# Reading a nanobody interface on NADH-quinone reductase subunit F

A glutamate projects from a helix of the target, Na(+)-translocating NADH-quinone reductase subunit F. Two loops of the starting nanobody, CDR1 and CDR3, meet around it, while CDR2 lies farther along the helix. Every structure and every verdict on binding here comes from computation, with no experiment behind it.

The target sequence: MEFTEEELHYMAMNFIGEELQKMGFEFLAVNSKLKKHPQFVTYKKNEKNIFVLVQASLPPDDYTRLPAIASKMVAHAREQDARVWFAGVGITHADDLSRKPVKGEAYKLLFNGFNFLS

The starting nanobody: EVQLVESGGGVVQPGGSLRLSCAASGFSLRFSIMYWYRQAAGIERELIASIRMPDFTEYVKSVKGRFTISRDNSENTMYLQMNSLRAEDTGLYYCAKAVDPAIMPPRSELLGKLYWGQGTLVTVSS

The predicted pose of the binder on its target:
């Protein structure tokens, strides 16, 4: 049984939210609805706020490819004196990274670090 | 450091209700996959429910419709509301958190890949 787009989105957001928290960020906003951007707005004392874009991708798509809204988000963040990071997350079957994940079977999330867009 | 502390266990008659709490510290449960497990005497720990963002829940058949998993992100606390309790629900109840959010292991390996609380005892007897 396949994961829905919404389920994949939440899986990616859960992973990235925990990564951001481990880095010492606090959250000013968390937008979990599909297509509501940015997914996170973070705060850390003495630093600019960060708008974080999160995108889940399935094989064979390139999970590091920037989303179409990246340039619009950079412009928006500049108006708010904030930075933009992109977190692309690939979601695959655990046994074969070229396979899509299956509900009830082992899976992996692939993440090659944040891309600092501004 | 990750810490999970369960509370709310006790003695209740069949058909009764209890609400368990799991207070989390050292991480935000908001972004974690969180689980409730139970263990009856002489038996392996049994997964009974899970919750993940935004409030997506799953239950095993034996508790579905009777138990409700929920959370309060502002209190960093997860709950298990247990209704229509039966004698076979007696056991030690644990909350648990995935150690590595990037990997969902096979079910046979999951028990070794979780952080655990100390458990809270639920006894259902007349």
């Amino acid at each position: 049984m396949e994961f829905t787009e919404e389920e994949l989105h939440y899986m990616a957001m859960n992973f990235i939210g925990e990564e951001l928290q481990k880095m010492g960020f606090e959250f000013l906003a968390v937008n979990s609805k599909l297509k509501k951007h940015p997914q996170f707005v973070t705060y850390k004392k003495n630093e600019k706020n960060i708008f974080v874009l999160v995108q889940a991708s399935l094989p064979p798509d390139d999970y590091t490819r920037l989303p179409a809204i990246a340039s619009k988000m950079v412009a928006h963040a500049r108006e708010q004196d904030a930075r933009v990071w992109f977190a692309g997350v690939g979601i695959t079957h655990a046994d074969d990274l070229s396979r899509k994940p299956v509900k009830g079977e082992a899976y992996k999330l692939l993440f090659n670090g944040f891309n600092f867009l501004s | 450091e990750v810490q999970l502390v369960e509370s709310g266990g006790g003695v209740v008659q069949p058909g009764g209700s209890l609400r368990l709490s799991c207070a989390a510290s050292g991480f935000s449960l908001r972004f974690s996959i969180m689980y409730w497990y139970r263990q009856a005497a002489g038996i392996e720990r049994e997964l009974i429910a899970s919750i993940r963002m935004p409030d997506f829940t799953e239950y095993v058949k034996s508790v579905k419709g009777r138990f409700t998993i929920s959370r309060d992100n502002s209190e960093n606390t997860m709950y298990l509301q247990m209704n229509s309790l039966r004698a076979e629900d007696t056991g030690l109840y644990y909350c648990a958190k995935a150690v590595d959010p990037a990997i969902m292991p096979p079910r046979s390996e999951l028990l070794g890949k979780l952080y655990w609380g100390q458990g809270t005892l639920v006894t259902v007897s007349s």

Residues are numbered sequentially along each chain, not by an antibody scheme. The glutamate is the target's Glu18, which forms a salt bridge with the binder's Lys97. Each candidate makes its swaps in the incumbent, the best binder so far, and is compared with it.

## The helix and its flanks

What happens with phenylalanine in place of the binder's Ser32 and tyrosine in place of Phe56? The predicted effect is strongly negative. In the incumbent, Ser32 in CDR1 grazes the target's Glu18, and Phe56 in CDR2 grazes its Glu7. Both swaps add bulk, but the candidate has no reliable modelled placement, so crowding is only a guess.

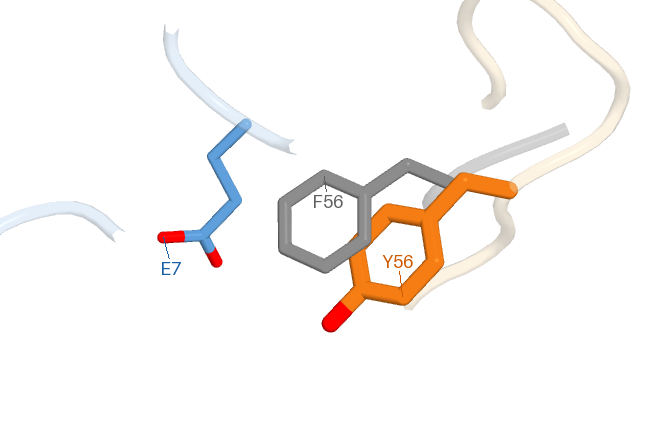
Tyrosine (orange) in place of Phe56 (gray), with the target's Glu7 (blue). Throughout, dashed lines are the polar contacts of just the one model drawn; the description keeps to bonds found in a majority of the models.

How does CDR3 respond to serine in place of both Pro101 and Pro106? The pair is predicted to diminish binding greatly. Pro101 rests against the target's Phe15 and Glu18, and Pro106 against its Ala106, whereas the serines cannot be located with confidence. Proline restricts the backbone, so the loop may lose shape as well as nonpolar contact.

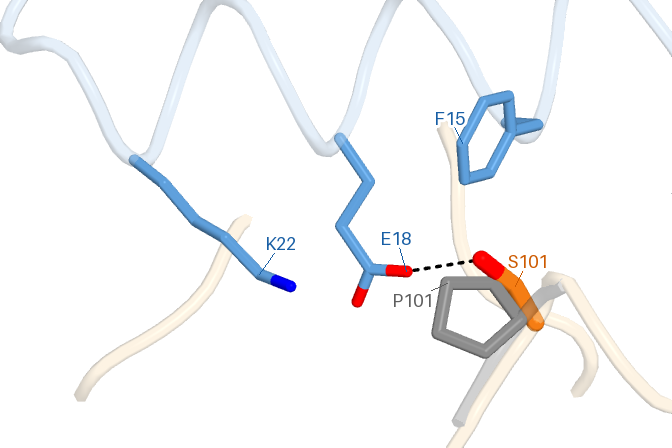
Serine in place of Pro101, near the target's Phe15, Glu18 and Lys22.

What about tyrosine in place of Phe31, with arginine in place of Ala102? Predicted binding falls sharply, and no dependable complex emerges. Phe31 in CDR1 nestles between the target's helix (Asn14, Gly17, Glu18) and strands (Phe27, Val30, Phe40). Ala102 in CDR3 touches the target's Phe15 and shares a backbone hydrogen bond with its Leu109. The new hydroxyl, the long charged chain, or both may fit these close quarters poorly.

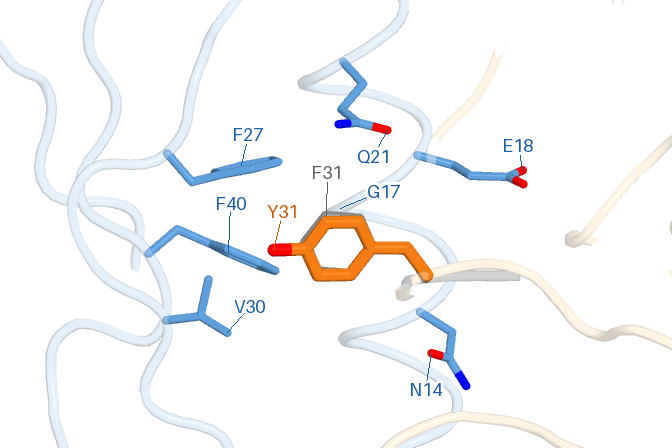
Tyrosine in place of Phe31, among the target's Asn14, Gly17, Glu18, Phe27, Val30 and Phe40.

What follows from arginine in place of Ser28 and valine in place of Ile103? The predicted effect is neutral, and the starting design stays. Position 28 in CDR1 keeps its backbone hydrogen bond to the target's Gln21, and arginine adds packing there without evident net benefit. Isoleucine at 103 skims the target's Tyr107, and valine merely skims Tyr107 and Lys108.

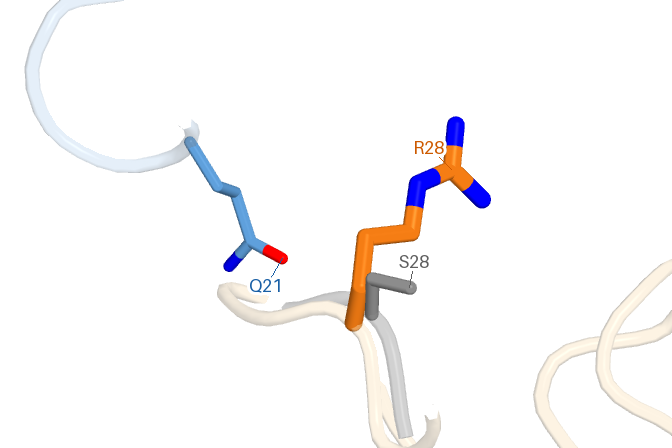
Arginine in place of Ser28, beside the target's Gln21.

## Where CDR2 meets the helix

How does CDR2 fare with methionine in place of Arg52 and phenylalanine in place of Met53? The pair is predicted to boost binding, and this candidate becomes the incumbent. Arg52 only brushes the target, whereas Met52 settles against the target's Met11. Phe53 keeps the old contacts with the target's Met13 and Asn14 and extends to its Val30 and Ser32.

Elsewhere, the binder's Ser28 gains a hydrogen bond to the target's Gln21, and Phe56 closes on the target's Glu7. Fuller nonpolar packing probably helps, though neither swap can be credited alone.

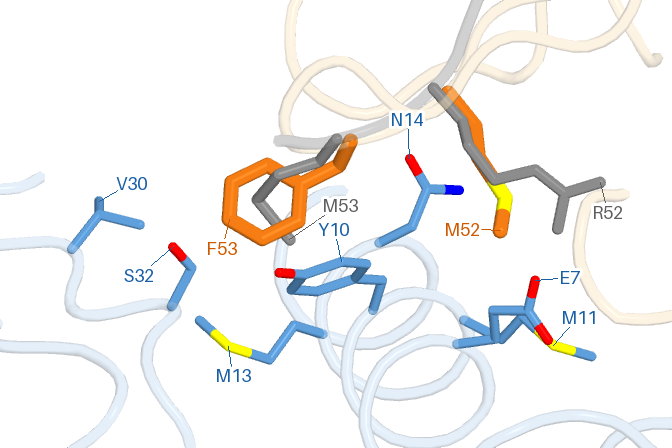
Methionine in place of Arg52 and phenylalanine in place of Met53, with the target's Met11, Met13, Asn14, Val30 and Ser32.

What comes of valine in place of both Phe56 and Ile103? The predicted effect is positive, and both swaps carry forward. Position 56 trades contact with the target's charged Glu7 for contact with its Tyr10, plausibly a better partner for a hydrocarbon. Position 103 still only grazes the target's Tyr107. Since Val103 also appears in the neutral pair, Val56 is the likelier cause, although it is never tested alone.

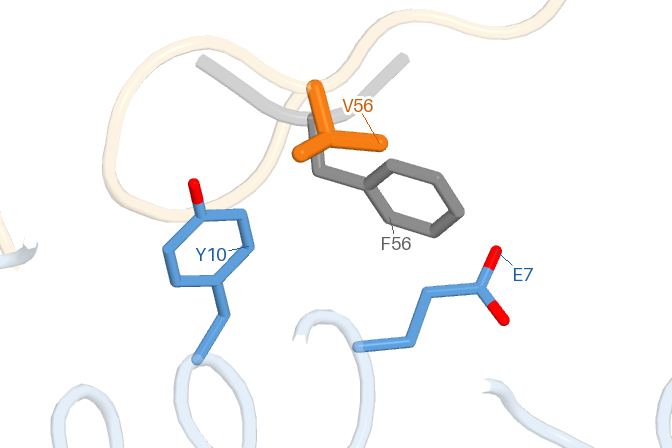
Valine in place of Phe56, with the target's Glu7 and Tyr10.

And with serine in place of Arg30 and arginine in place of Phe53? This candidate is predicted to diminish binding. Arg30 in CDR1 leans on the target's Val30, a contact the short serine loses. Arg53 touches that valine and makes a backbone hydrogen bond to the target's Asn14, but gives up the ring's packing on the target's Tyr10, Met13, Asn14 and Ser32. The incumbent's backbone hydrogen bond from its own Ser32 to Asn14 also disappears. Thinner packing is a reasonable explanation.

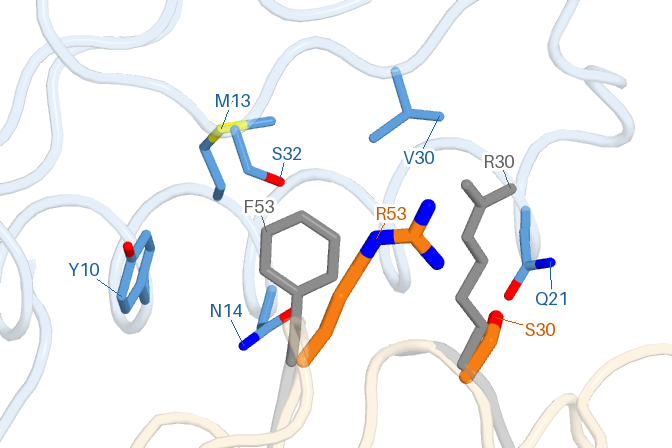
Serine in place of Arg30 and arginine in place of Phe53, with the target's Tyr10, Met13, Asn14, Gln21, Val30 and Ser32.

## CDR3 between helix and strand

What do glutamine in place of Ile33 and arginine in place of Pro101 bring? Their predicted effect is strongly negative. Position 33 in CDR1 hardly reaches the target either way. Arg101 forms a salt bridge with the target's Glu18 and a hydrogen bond to the backbone of its Asn14, and some packing appears elsewhere. Yet the target's Phe15 loses its packing with both position 101 and Ala102. Covering that ring, or keeping the loop stiff, may matter more than adding polar bonds.

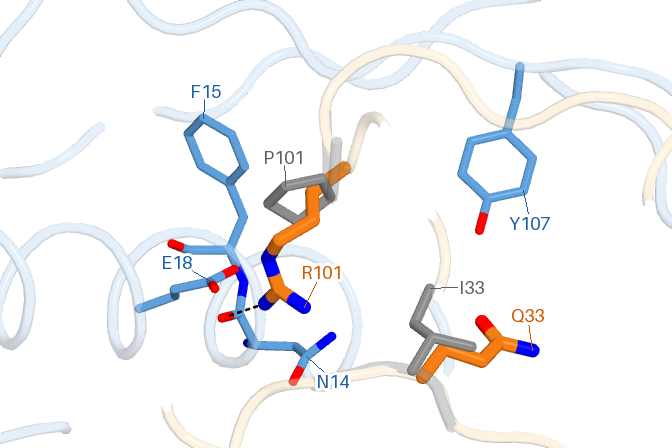
Arginine in place of Pro101 and glutamine in place of Ile33, with the target's Asn14, Phe15, Glu18 and Tyr107.

How do leucine in place of Met104 and glutamine in place of Pro106 compare? They are predicted to diminish binding greatly. Leu104 preserves the packing and backbone hydrogen bond with the target's Tyr107, and Gln106 still meets its Ala106. The binder's Ser32 loses its bond to the target's Asn14, but the contacts do little to explain so large a drop.

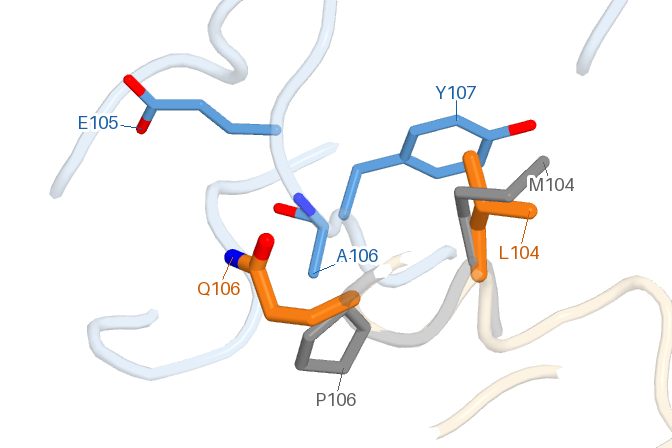
Leucine in place of Met104 and glutamine in place of Pro106, along the target's Glu105, Ala106 and Tyr107.

What if valine stands in place of Ile33 and isoleucine in place of Pro106? The predicted effect is negative and large. Position 33 remains marginal, while Ile106 keeps contact with the target's Ala106 and adds its Glu105. The binder's Phe31 even gains packing and a backbone hydrogen bond with the target's Asn14, so contacts do not explain the result. Every candidate lacking Pro106 fares badly, which suggests a role in loop shape, though each carries a second swap.

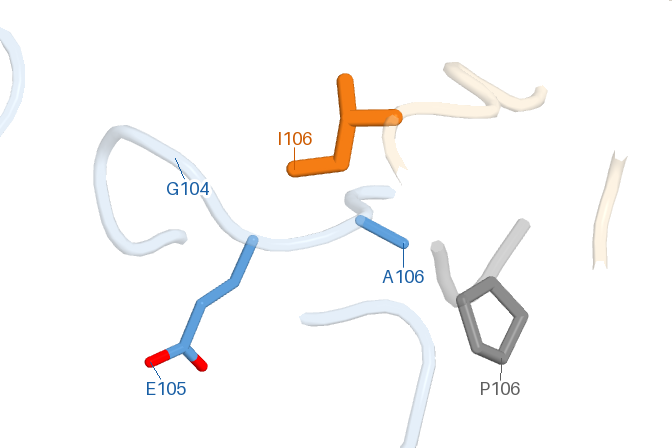
Isoleucine in place of Pro106 near the target's Gly104, Glu105 and Ala106, with the old binder laid onto the new pose.

## Around the target's Tyr10, Asn14 and Val30

Where do asparagine in place of Arg30 and proline in place of Ile33 lead? Predicted binding drops steeply, leaving no trustworthy arrangement to inspect. In the incumbent, Arg30 lies against the target's Val30, and Ile33 brushes its Asn14 and Tyr107. Asparagine may be too short, or proline may distort CDR1.

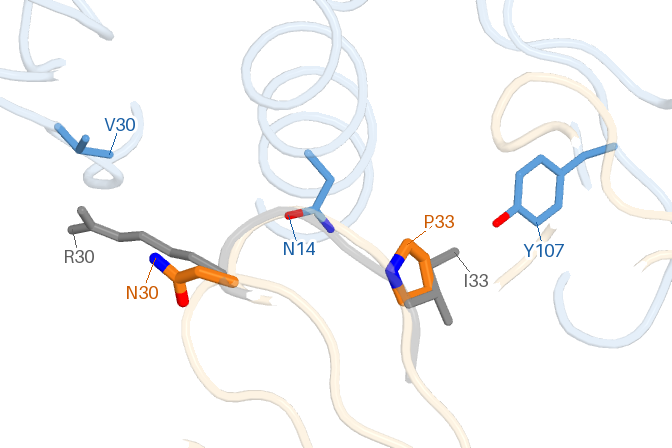
Asparagine in place of Arg30 and proline in place of Ile33, with the target's Asn14, Val30 and Tyr107.

What is the effect of alanine in place of Val56 and arginine in place of Pro105? It is predicted to be strongly negative, and the binder's position becomes uncertain. Alanine offers less surface than valine for the target's Tyr10. Pro105 scarcely meets the target's Ala106, so any contribution it makes is more likely to lie in shaping CDR3.

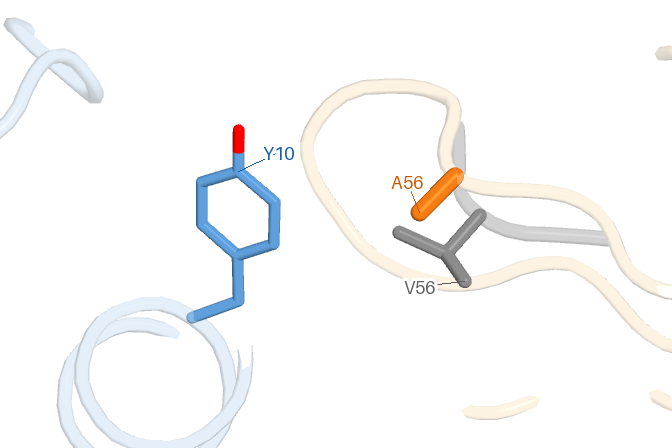
Alanine in place of Val56, beside the target's Tyr10.

How about arginine in place of Phe31 and tyrosine in place of Pro54? These swaps are predicted to diminish binding severely, with no convincing fit to the target. Arginine would bring charge to the target's nonpolar Phe27, Val30 and Phe40, where Phe31 sits. Tyrosine might crowd the spot where compact Pro54 meets the target's Tyr10. Either could be responsible.

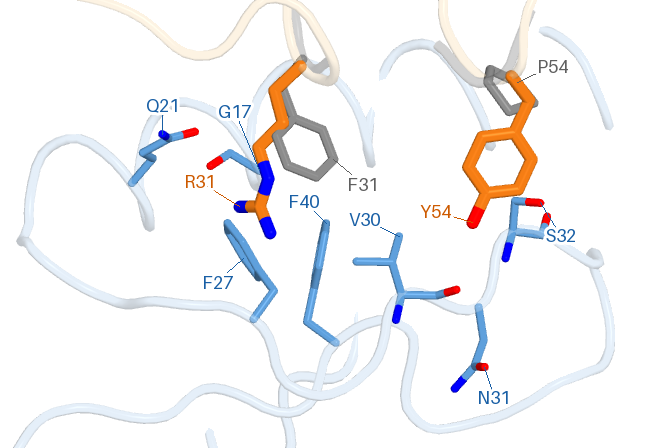
Arginine in place of Phe31 and tyrosine in place of Pro54, laid onto the earlier design's pose, with the target's Gly17, Phe27, Val30, Ser32 and Phe40.

What changes with histidine in place of Phe53 and isoleucine in place of Val56? The predicted effect is negative. His53 hydrogen-bonds to the target's Ser32 and, through its backbone, to Asn14, but lacks phenylalanine's broad packing. Ile56 loses steady contact with the target's Tyr10. Elsewhere in the binder, Met52 leaves the target's Met11 and Ser32 loses its bond to Asn14, although Phe31 gains packing there. Polar bonds again seem a poor exchange for nonpolar contact.

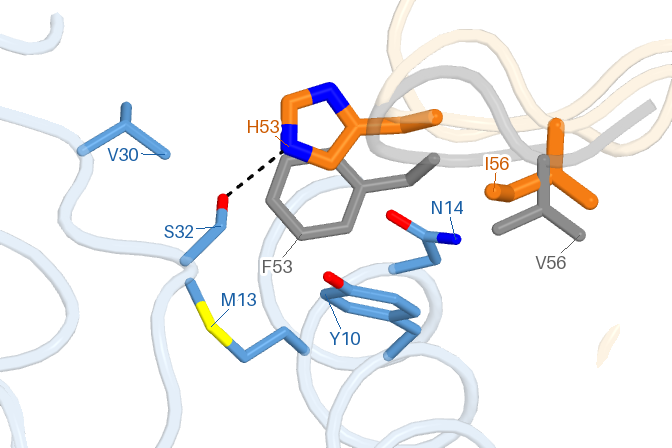
Histidine in place of Phe53 and isoleucine in place of Val56, with the target's Tyr10, Met13, Asn14, Val30 and Ser32.

What results from alanine in place of both the binder's Ser32 and Leu111? The pair is predicted to boost binding and is kept. Ala32 only grazes the target's Asn14, and the backbone hydrogen bond to that residue now comes from Phe31 instead. Position 111 in CDR3 has no lasting target contact before or after. CDR1 may settle more comfortably, but the contacts leave the cause open.

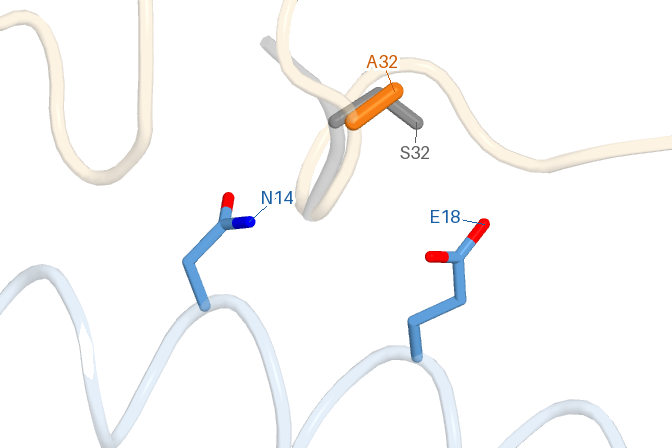
Alanine in place of the binder's Ser32, near the target's Asn14 and Glu18.

## The whole interface

This incumbent is the best design overall, with predicted binding far better than the start. It carries Ala32, Met52, Phe53, Val56, Val103 and Ala111.

Its sequence: EVQLVESGGGVVQPGGSLRLSCAASGFSLRFAIMYWYRQAAGIERELIASIMFPDVTEYVKSVKGRFTISRDNSENTMYLQMNSLRAEDTGLYYCAKAVDPAVMPPRSELAGKLYWGQGTLVTVSS

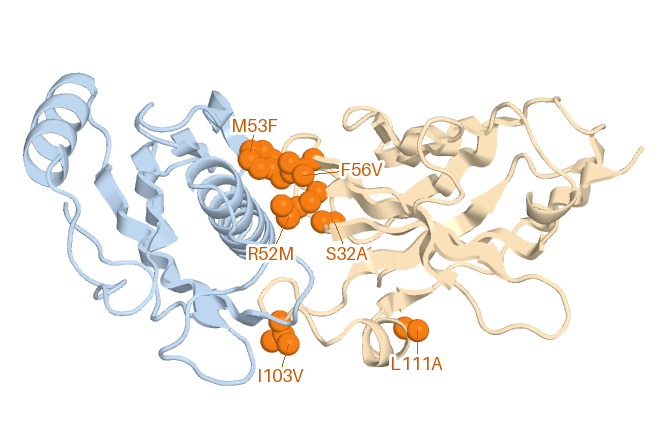
The final complex, with the target pale blue, the binder pale orange and side chains that differ from the start as orange spheres.

The predictions favor phenylalanine at binder position 31, between the target's helix and strands, and at 53, spanning its Tyr10, Met13, Asn14 and Val30. They favor nonpolar neighbors too: Met52 on the target's Met11, and compact Pro54 and Val56 on its Tyr10. The best design keeps position 32 small, Arg30 against the target's Val30, and polar links from Ser28 and Lys97 to the target's Gln21 and Glu18.

In CDR3, the favored arrangement has Pro101 and Ala102 covering the target's Phe15, the backbones of Ala102 and Met104 pairing with its Leu109 and Tyr107, and Pro106 meeting its Ala106. Because all swaps come in pairs, rules for single positions remain inferences. Within that limit, the predictions argue against polar or charged side chains at binder positions 31 and 53, bulk at 32, and removal of the CDR3 prolines.